Student: A glutamine sits on a helix at the heart of this site, touched by several residues of an antibody Fv. The target is a Y4mF family transcriptional regulator from Paracoccaceae.

Target sequence: MIVDTNMTASSITSVSTAEELGRAIRARRLALGLHQADVAMQSGVSAPTVSAIENGKETARIGLVLQICRDLGLQITLST

Starting Fv: VH: QVQLQESGPGLVKPSQTLSLTCSFSGFSLSPSHQNFGWIRQPSGKGLEWLAYIFARDKKDYNPSLKSRLTISKDTSKNQVSLKITSVTAADTAVYFCARVHLFSFDYWGQGTLVTVSS VL: DIQMTQSTSSLSASVGDRVTITCRASQRISNRVAWYQQKPGKAVKLLIYYTSNLHSGVPSRFSGSGSGTDYTLTISSLQQEDFATYFCQQYGETPTTFGQGTKLEIK

In silico complex, binder last:
């Protein structure tokens, strides 16, 4: 899985685990100067949910993960 | 082609309740997860934030006006509403609704003038 | 409450000029600052979010910078359509607050 961070500049990061994706989400949130509670408010989830996703919770609902990515301007692309 | 359009009474008498509606359309994602806010601008003056409404019906109000404000969202009608009770001439302004993304306002309506006058 | 001050209420410039508009916060804030363009009879437009990120569809002649208490919007080569009122917003602390605006006029 490749995470495209292009809201303001091109950057492509390869991820293959929930932990790697969680770190990419956290890095993007921090680059935008946001607290986990800010993301929770925008996305309509709880702050513990944001924290769990950032920490690589493997059982996280994929729909919530994708929603948080969209809200942070992360594009997820697939390559073979 | 995201669109927001305010609708209001134009003229309201002092002490009455001002009711505003914002109709929104053109969003590519579910409207139930869209976040909105209201801002006003008195003639010749700066902008004043009034309220946010977020997903899961979470709300945040300007503390200086909180006791008089009620914001609500009806996703089945694609509408956001604001009520201001006990209006005075100080509430005369152009009222804007806007979409909220990470606490900034990325799309605005054109505004609707409300005049409070006897 | 955090007050955002735009010390210049009106600024005259010519097409092609480089223009800088400033906004000062009453205390240090996180870089959660946005810039908006307002023209009479038109919807307000978001230009810049988080101090320096260009909103979708905004021309590259617009840029933003700043930190701490001082934030700026720059138009590198002013165009006819850029004559408008510009204002900043801090959204790092509640209540979110706006600068009073800087009107950019034809010299």
């Amino acid at each position: 899985m490749i995470v495209d961070t292009n809201m303001t500049a091109s950057s492509i990061t390869s991820v293959s685990t929930a932990e790697e994706l969680g770190r990419a989400i956290r890095a993007r949130r921090l680059a935008l100067g946001l607290h986990q509670a800010d993301v929770a408010m925008q996305s309509g989830v709880s702050a513990p949910t944001v924290s769990a996703i950032e920490n690589g919770k493997e059982t996280a609902r994929i729909g919530l993960v994708l929603q948080i990515c969209r809200d942070l301007g992360l594009q997820i692309t697939l390559s073979t | 082609q995201v669109q927001l359009q305010e609708s209001g009474p134009g003229l309201v008498k002092p002490s009455q309740t001002l009711s505003l509606t914002c109709s929104f359309s053109g969003f590519s994602l579910s409207p139930s997860h869209q976040n909105f806010g209201w801002i006003r601008q008195p003639s010749g003056k700066g902008l004043e934030w009034l309220a946010y409404i977020f997903a899961r019906d979470k709300k945040d109000y300007n503390p200086s006006l909180k006791s008089r404000l009620t914001i609500s969202k009806d996703t089945s009608k694609n509408q956001v509403s604001l009520k201001i009770t006990s209006v005075t001439a100080a509430d005369t302004a152009v009222y804007f609704c806007a979409r909220v993304h990470l606490f900034s306002f990325d799309y605005w309506g054109q505004g609707t003038l409300v005049t409070v006058s006897s | 409450d955090i007050q955002m001050t735009q010390s210049t209420s009106s600024l005259s410039a010519s097409v092609g000029d480089r223009v800088t508009i400033t906004c000062r916060a009453s205390q240090r804030i996180s870089n959660r600052v946005a810039w908006y363009q307002q023209k009479p009879g038109k919807a307000v437009k978001l230009l810049i979010y988080y101090t320096s990120n260009l909103h979708s569809g905004v021309p590259s002649r617009f840029s933003g910078s700043g930190s701490g208490t001082d934030y700026t919007l720059t138009i590198s080569s002013l165009q006819q359509e850029d004559f408008a009122t510009y204002f900043c917003q801090q959204y790092g602390e509640t209540p979110t607050t706006f600068g009073q605006g800087t009107k950019l006029e034809i010299k």

Tutor: That is target Gln42, met by VH Asn35, His101 and Leu102. All structures and binding effects here are computed, not measured. Numbering runs sequentially along each chain, and the starting design is our first running best.

Student: Say what tyrosine in place of VH His33 does to the interaction with the target.

Tutor: It loosens the predicted interaction. This CDR-H1 histidine only grazes target Gln67, and the variant cannot be placed reliably, so contacts don't explain the loss.

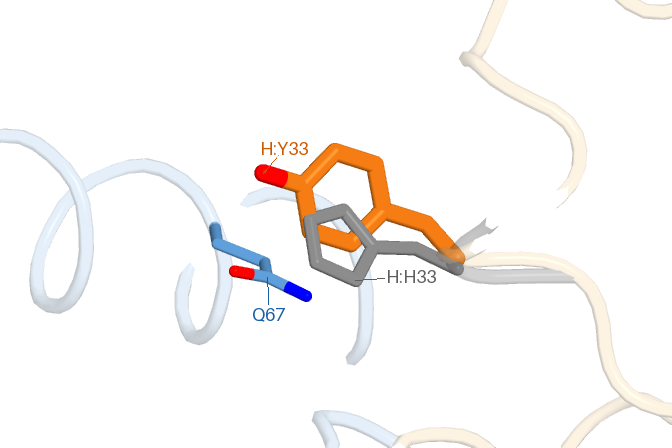
Tyrosine (orange) in place of VH His33 (gray), overlaid on the earlier pose, with target Gln67 (blue). The close-ups each come from a single predicted structure, whose polar contacts are dashed; the discussion ignores those that don't recur across predictions.

Student: True or false: with tyrosine in place of VL Arg32, the Fv binds less tightly than the running best.

Tutor: True, it is predicted to bind less tightly. This CDR-L1 arginine forms a salt bridge with target Asp38, hydrogen-bonds to the Gly33 backbone and rests against Leu34. Tyrosine lacks the charge and brings a rigid ring, though where it settles is uncertain.

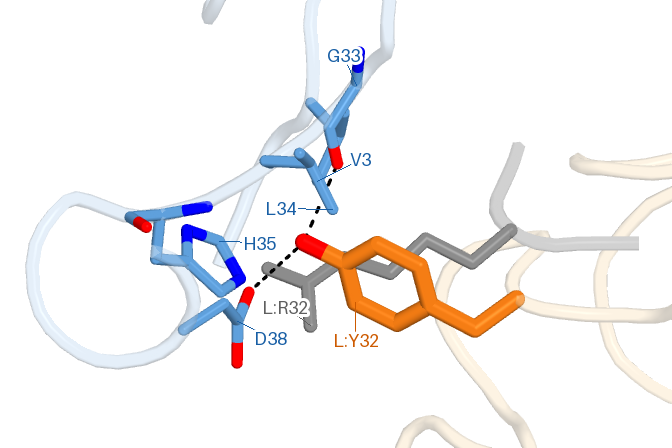
Tyrosine in place of VL Arg32, with target Gly33, Leu34 and Asp38.

Student: What does lysine in place of VH Phe54 do to the strength of the complex?

Tutor: Weakens it greatly, as modelled. The CDR-H2 ring lies against target Met41. No dependable pose emerges for lysine, but a charged tip is probably a poor partner for that greasy side chain.

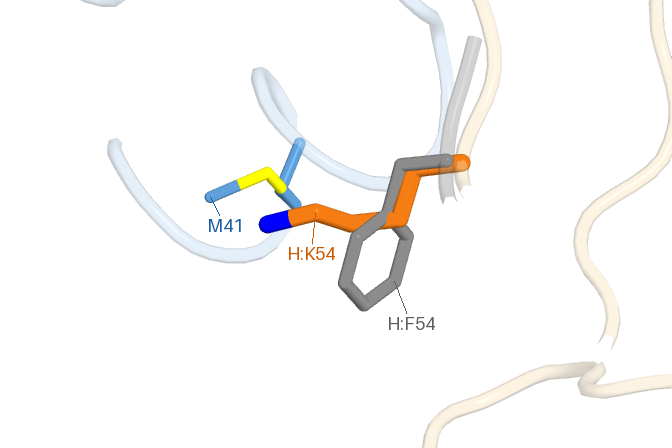
Lysine in place of VH Phe54, overlaid on the earlier pose, with target Met41.

Student: Quick sanity check on arginine in place of VL Tyr50: gain, loss, or wash?

Tutor: A predicted loss. This CDR-L2 tyrosine covers target Leu32 and Gly33, where a helix gives way to a loop. A flat ring may suit that surface better than a flexible cation, although the variant's geometry is unresolved.

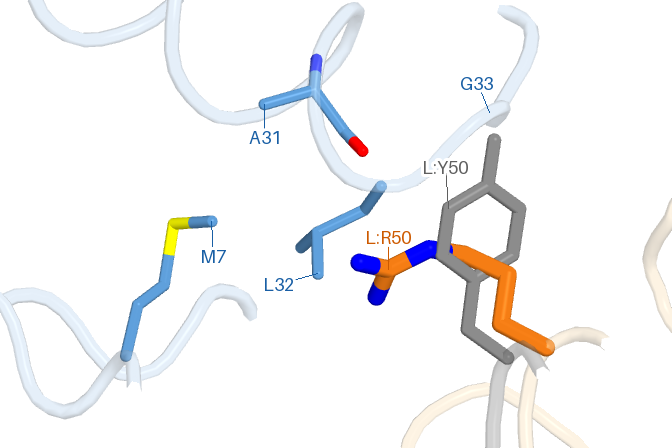
Arginine in place of VL Tyr50, with target Ala31, Leu32 and Gly33.

Student: Say what tyrosine in place of VH Phe54, together with tryptophan in place of VL Arg32, does to the interaction.

Tutor: The pair loosens it sharply in the prediction and leaves no trustworthy pose. One swap adds a hydroxyl to the ring that met target Met41; the other removes the charge that paired with target Asp38. Either or both could be responsible.

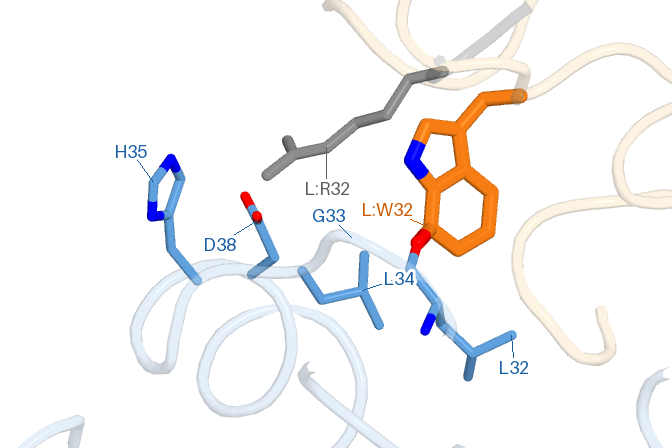
Tryptophan in place of VL Arg32, with target Gly33, Leu34 and Asp38.

Student: True or false: serine in place of VL Arg32 makes binding less tight.

Tutor: False; predicted binding is roughly equal, so arginine stays. Serine trades arginine's contacts for a hydrogen bond to the target Leu32 backbone. VH Asn35 gains a bond to target Asp71 and VL Tyr50 engages target Ala31, while VH Phe103 leaves target Met41. The salt bridge seems replaceable.

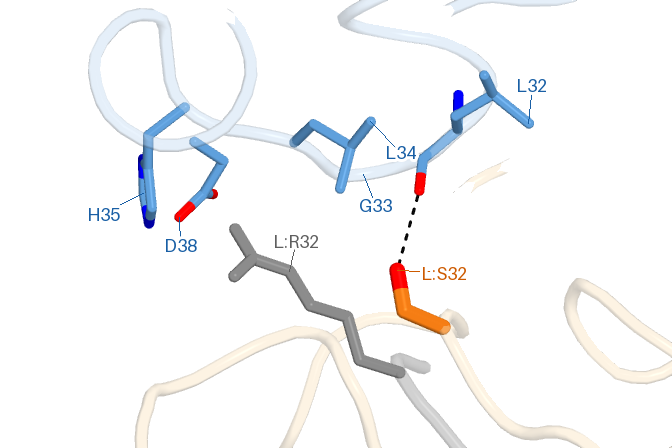
Serine in place of VL Arg32, with target Leu32, Gly33 and Asp38.

Student: What does asparagine in place of VL Arg32 do to the strength of the complex?

Tutor: Nothing notable is predicted, and it isn't kept. Asparagine retains only the bond to the target Gly33 backbone. Elsewhere, VH gains contacts with target Gln67 and Asp71, while contacts with target Met41 and Thr8 drop away. Small polar residues appear better tolerated here than aromatic ones.

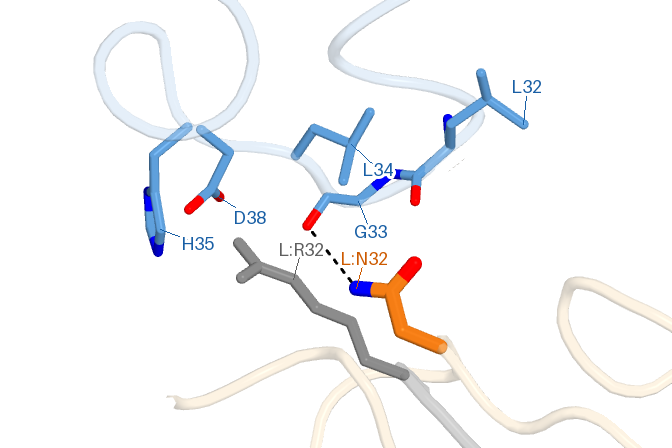
Asparagine in place of VL Arg32, with target Gly33, Leu34 and Asp38.

Student: Aspartate in place of VH Leu29, plus arginine in place of VH Leu102: gain, loss, or wash?

Tutor: A computed loss, with the new arrangement unclear. VH Leu29 hardly reaches target Arg70, but VH Leu102, in CDR-H3, nestles against target Leu34 and Gln42. A charge may be unwelcome there, though this trial doesn't separate the swaps.

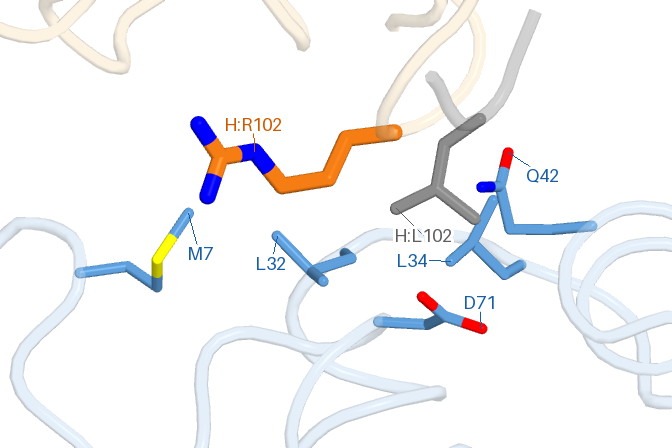
Arginine in place of VH Leu102, overlaid on the earlier pose, with target Leu34, Gln42 and Asp71.

Student: Say what serine in place of VL Asn53 does to the interaction.

Tutor: It loosens the modelled interaction. This CDR-L2 asparagine leans on target Thr8. Serine may be too short to reach the target, but without a reliable pose that is a guess.

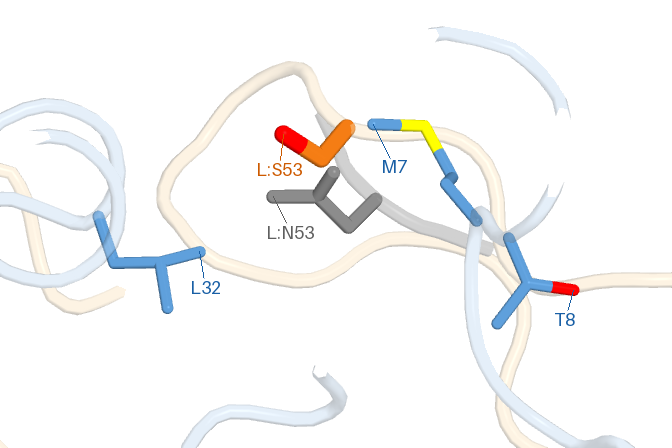
Serine in place of VL Asn53, with target Met7, Thr8 and Leu32.

Student: True or false: valine in place of VH Phe54 gives looser binding than the running best.

Tutor: True, according to the prediction. The variant's placement is uncertain, but valine is short and branched, and probably cannot cover target Met41 as the ring does. Being hydrophobic seems insufficient.

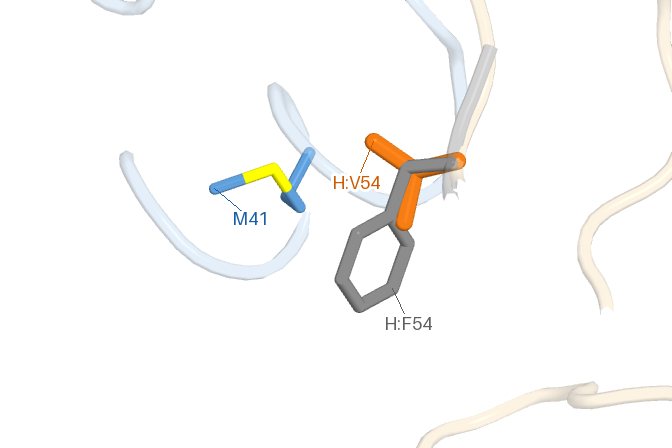
Valine in place of VH Phe54, overlaid on the earlier pose, with target Met41.

Student: What does glutamine in place of VH His33 do to the strength of the complex?

Tutor: It is expected to weaken it, so the starting design remains the running best. As with tyrosine, no clear pose emerges, and histidine's faint touch on target Gln67 doesn't account for the preference.

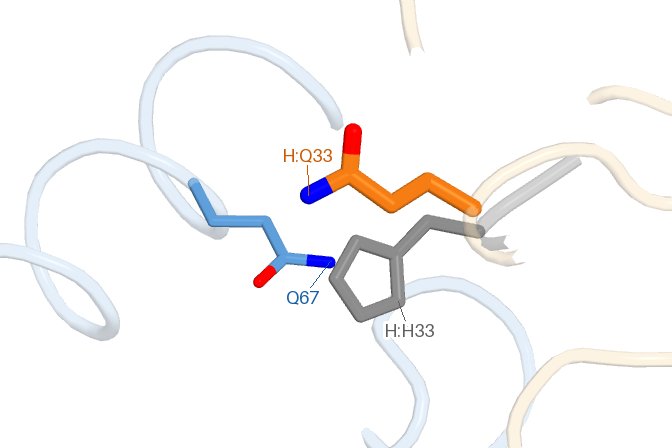
Glutamine in place of VH His33, overlaid on the earlier pose, with target Gln67.

Student: Quick check on proline in place of VH Ala55: gain, loss, or wash?

Tutor: A predicted gain, and it is carried forward. Alanine only brushes target Gly44, whereas proline sits against both Gly44 and Gln42. Its ring may fill space and steady CDR-H2. The gain comes even though VH Arg56 stops packing against target Gly44 and VL Asn53 leaves target Thr8.

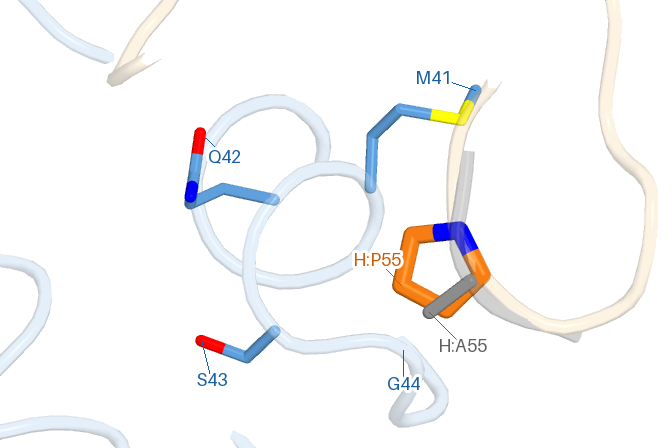
Proline in place of VH Ala55, with target Gln42 and Gly44.

Student: Say what leucine in place of VH Phe54, with histidine in place of VL Tyr50, does to the interaction.

Tutor: They loosen it, as computed, and neither is kept. Leucine still meets target Met41. Histidine gives up target Ala31 and Leu32, bonds to the Gly33 backbone and touches Leu34. The pose shifts, and although other hydrogen bonds form, VH Asn35 loses one to target Gln42 and VL Arg32 lets go of target Gly33 and Leu34. Neither swap can be blamed alone.

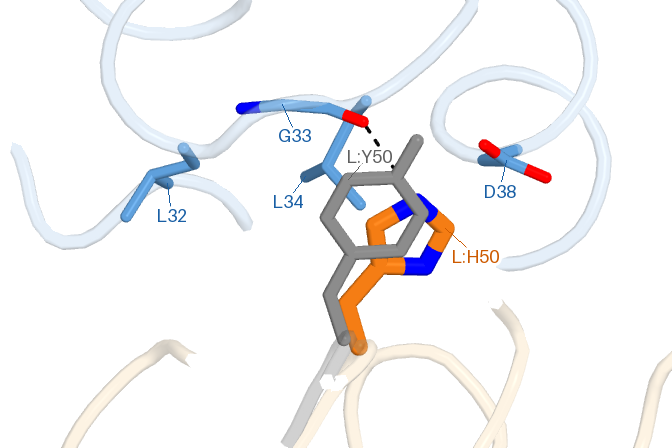
Histidine in place of VL Tyr50, the old binder overlaid on the new pose, with target Leu32, Gly33 and Leu34.

Student: True or false: with phenylalanine in place of VH Leu102 and serine in place of VL Tyr49, binding is less tight.

Tutor: False; it is predicted to be far tighter, and both swaps join the running best. Leucine touched target Leu34 and Gln42. Phenylalanine keeps those, along with its backbone's hydrogen bond to Gln42, and adds target Asp38, Val39, Asp71 and Leu72, apparently filling a pocket between helices.

In the VL framework, tyrosine was only skimming target Arg28 and Leu32, and serine hydrogen-bonds to target Asn6. VL Arg32 loses its packing against target Leu34. The filled pocket is a tempting explanation, but neither swap is tested alone.

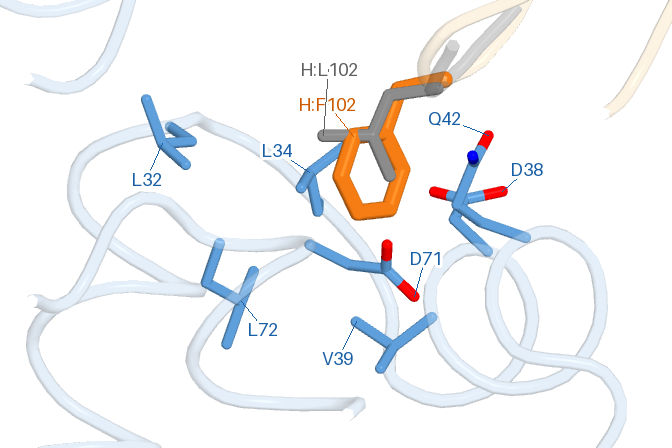
Phenylalanine in place of VH Leu102, with target Leu34, Asp38, Val39, Gln42, Asp71 and Leu72.

Student: What does tryptophan in place of VH Phe102 do to the strength of the complex?

Tutor: Weakens it in the prediction, so phenylalanine stays. Tryptophan keeps the same partners, reaches target Ile2 and bonds to the target Asp71 backbone. But the pose shifts: despite new contacts elsewhere, VH His101 loses its hold on target Asp71, and VH Pro55 comes off target Gln42. The bigger ring seems to fit at its neighbours' expense.

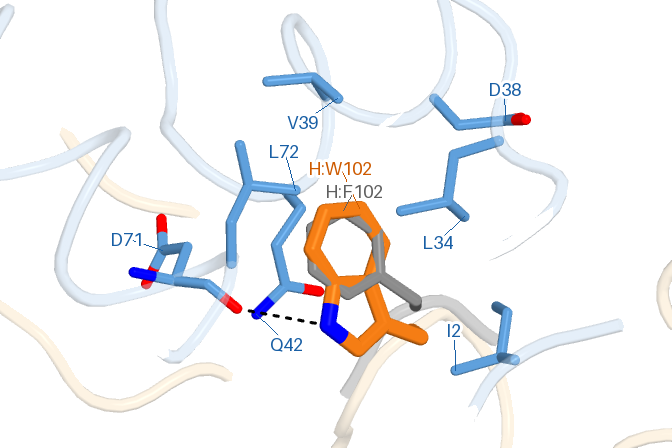
Tryptophan in place of VH Phe102, with target Ile2, Leu34, Gln42 and Asp71.

Student: Asparagine in place of VL His55: gain, loss, or wash?

Tutor: A wash, as modelled, and histidine stays. Neither residue makes lasting contact with the target from this CDR-L2 position, which fits the indifference.

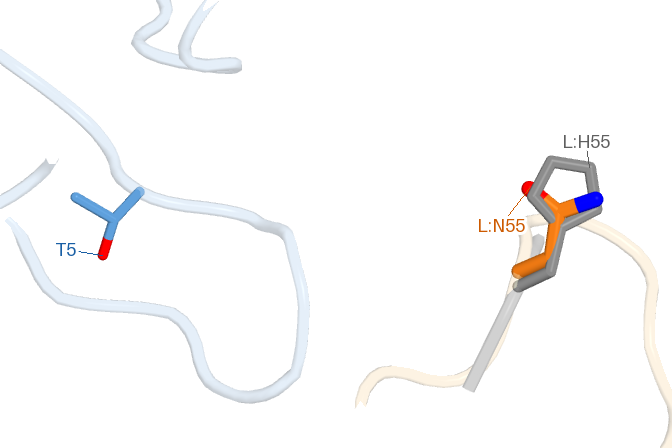
Asparagine in place of VL His55, with target Thr5.

Student: Say what asparagine in place of VL Ser56 does to the interaction.

Tutor: Nothing notable; the predicted interaction holds, and the running best is unchanged. Serine touches target Thr5 and asparagine finds no stable partner, so that contact probably contributes little.

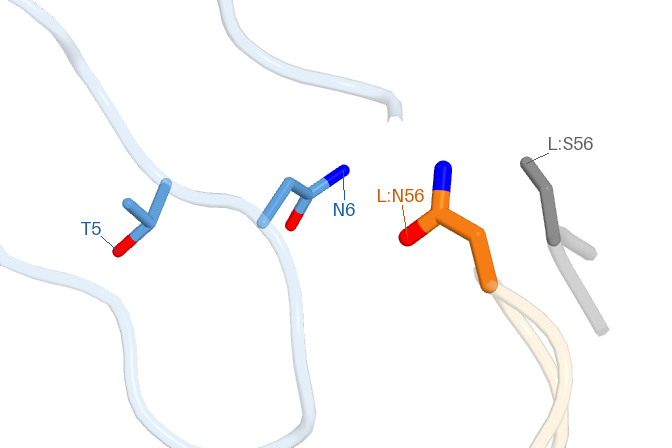
Asparagine in place of VL Ser56, with target Thr5 and Asn6.

Student: True or false: leucine in place of VL Tyr91 makes binding less tight.

Tutor: False; computed binding is tighter, and the swap is kept. Neither side chain at this CDR-L3 position touches the target consistently, so the effect is presumably indirect. VL Tyr50 moves from target Leu32 and Gly33 onto Leu34, VL Asn53 packs against target Leu32 and bonds to its backbone, and VL Arg32 loses its bond to target Gly33.

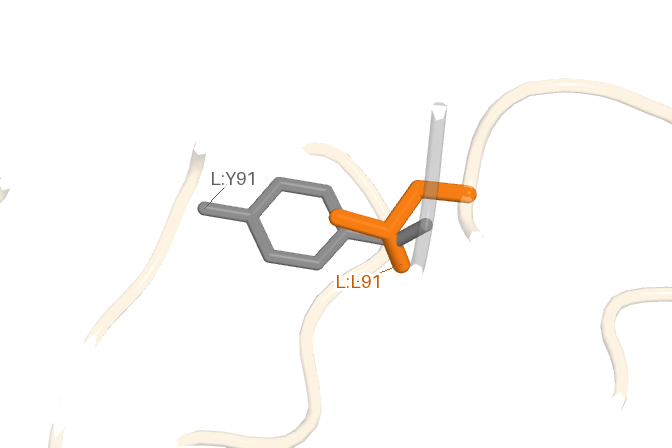
Leucine in place of VL Tyr91, with no target residue near enough to show.

Student: Which design comes out best overall?

Tutor: The one carrying VH Pro55, VH Phe102, VL Ser49 and VL Leu91. It is predicted to bind far better than the start, with a confidently modelled interface.

Its sequence: VH: QVQLQESGPGLVKPSQTLSLTCSFSGFSLSPSHQNFGWIRQPSGKGLEWLAYIFPRDKKDYNPSLKSRLTISKDTSKNQVSLKITSVTAADTAVYFCARVHFFSFDYWGQGTLVTVSS VL: DIQMTQSTSSLSASVGDRVTITCRASQRISNRVAWYQQKPGKAVKLLISYTSNLHSGVPSRFSGSGSGTDYTLTISSLQQEDFATYFCQQLGETPTTFGQGTKLEIK

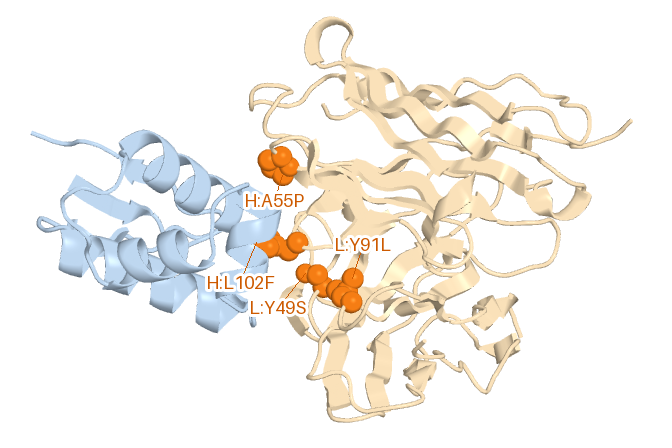
The whole final complex, target pale blue and binder pale orange, with side chains that differ from the start as orange spheres.

Student: So what does this target want from a binder?

Tutor: The predictions favor phenylalanine at VH 102, lodged among target Leu34, Val39, Gln42 and Leu72, flanked by VH His101 on target Asp71 and VH Phe103 on target Asp38 and Met41. They favor another phenylalanine at VH 54 over target Met41, proline at VH 55 against target Gly44, and histidine at VH 33, which ends up hydrogen-bonded to target Gln67.

On VL, they favor Tyr50 and Asn53 along the target's Leu32 to Leu34 stretch, and leucine at VL 91, away from direct contact. VL Ser49 is supported only alongside VH Phe102. VL 32 accepts arginine or a small polar residue. The things to avoid are aromatics at VL 32, lysine or valine at VH 54, arginine at VL 50, and a ring as large as tryptophan at VH 102, even when it adds contacts.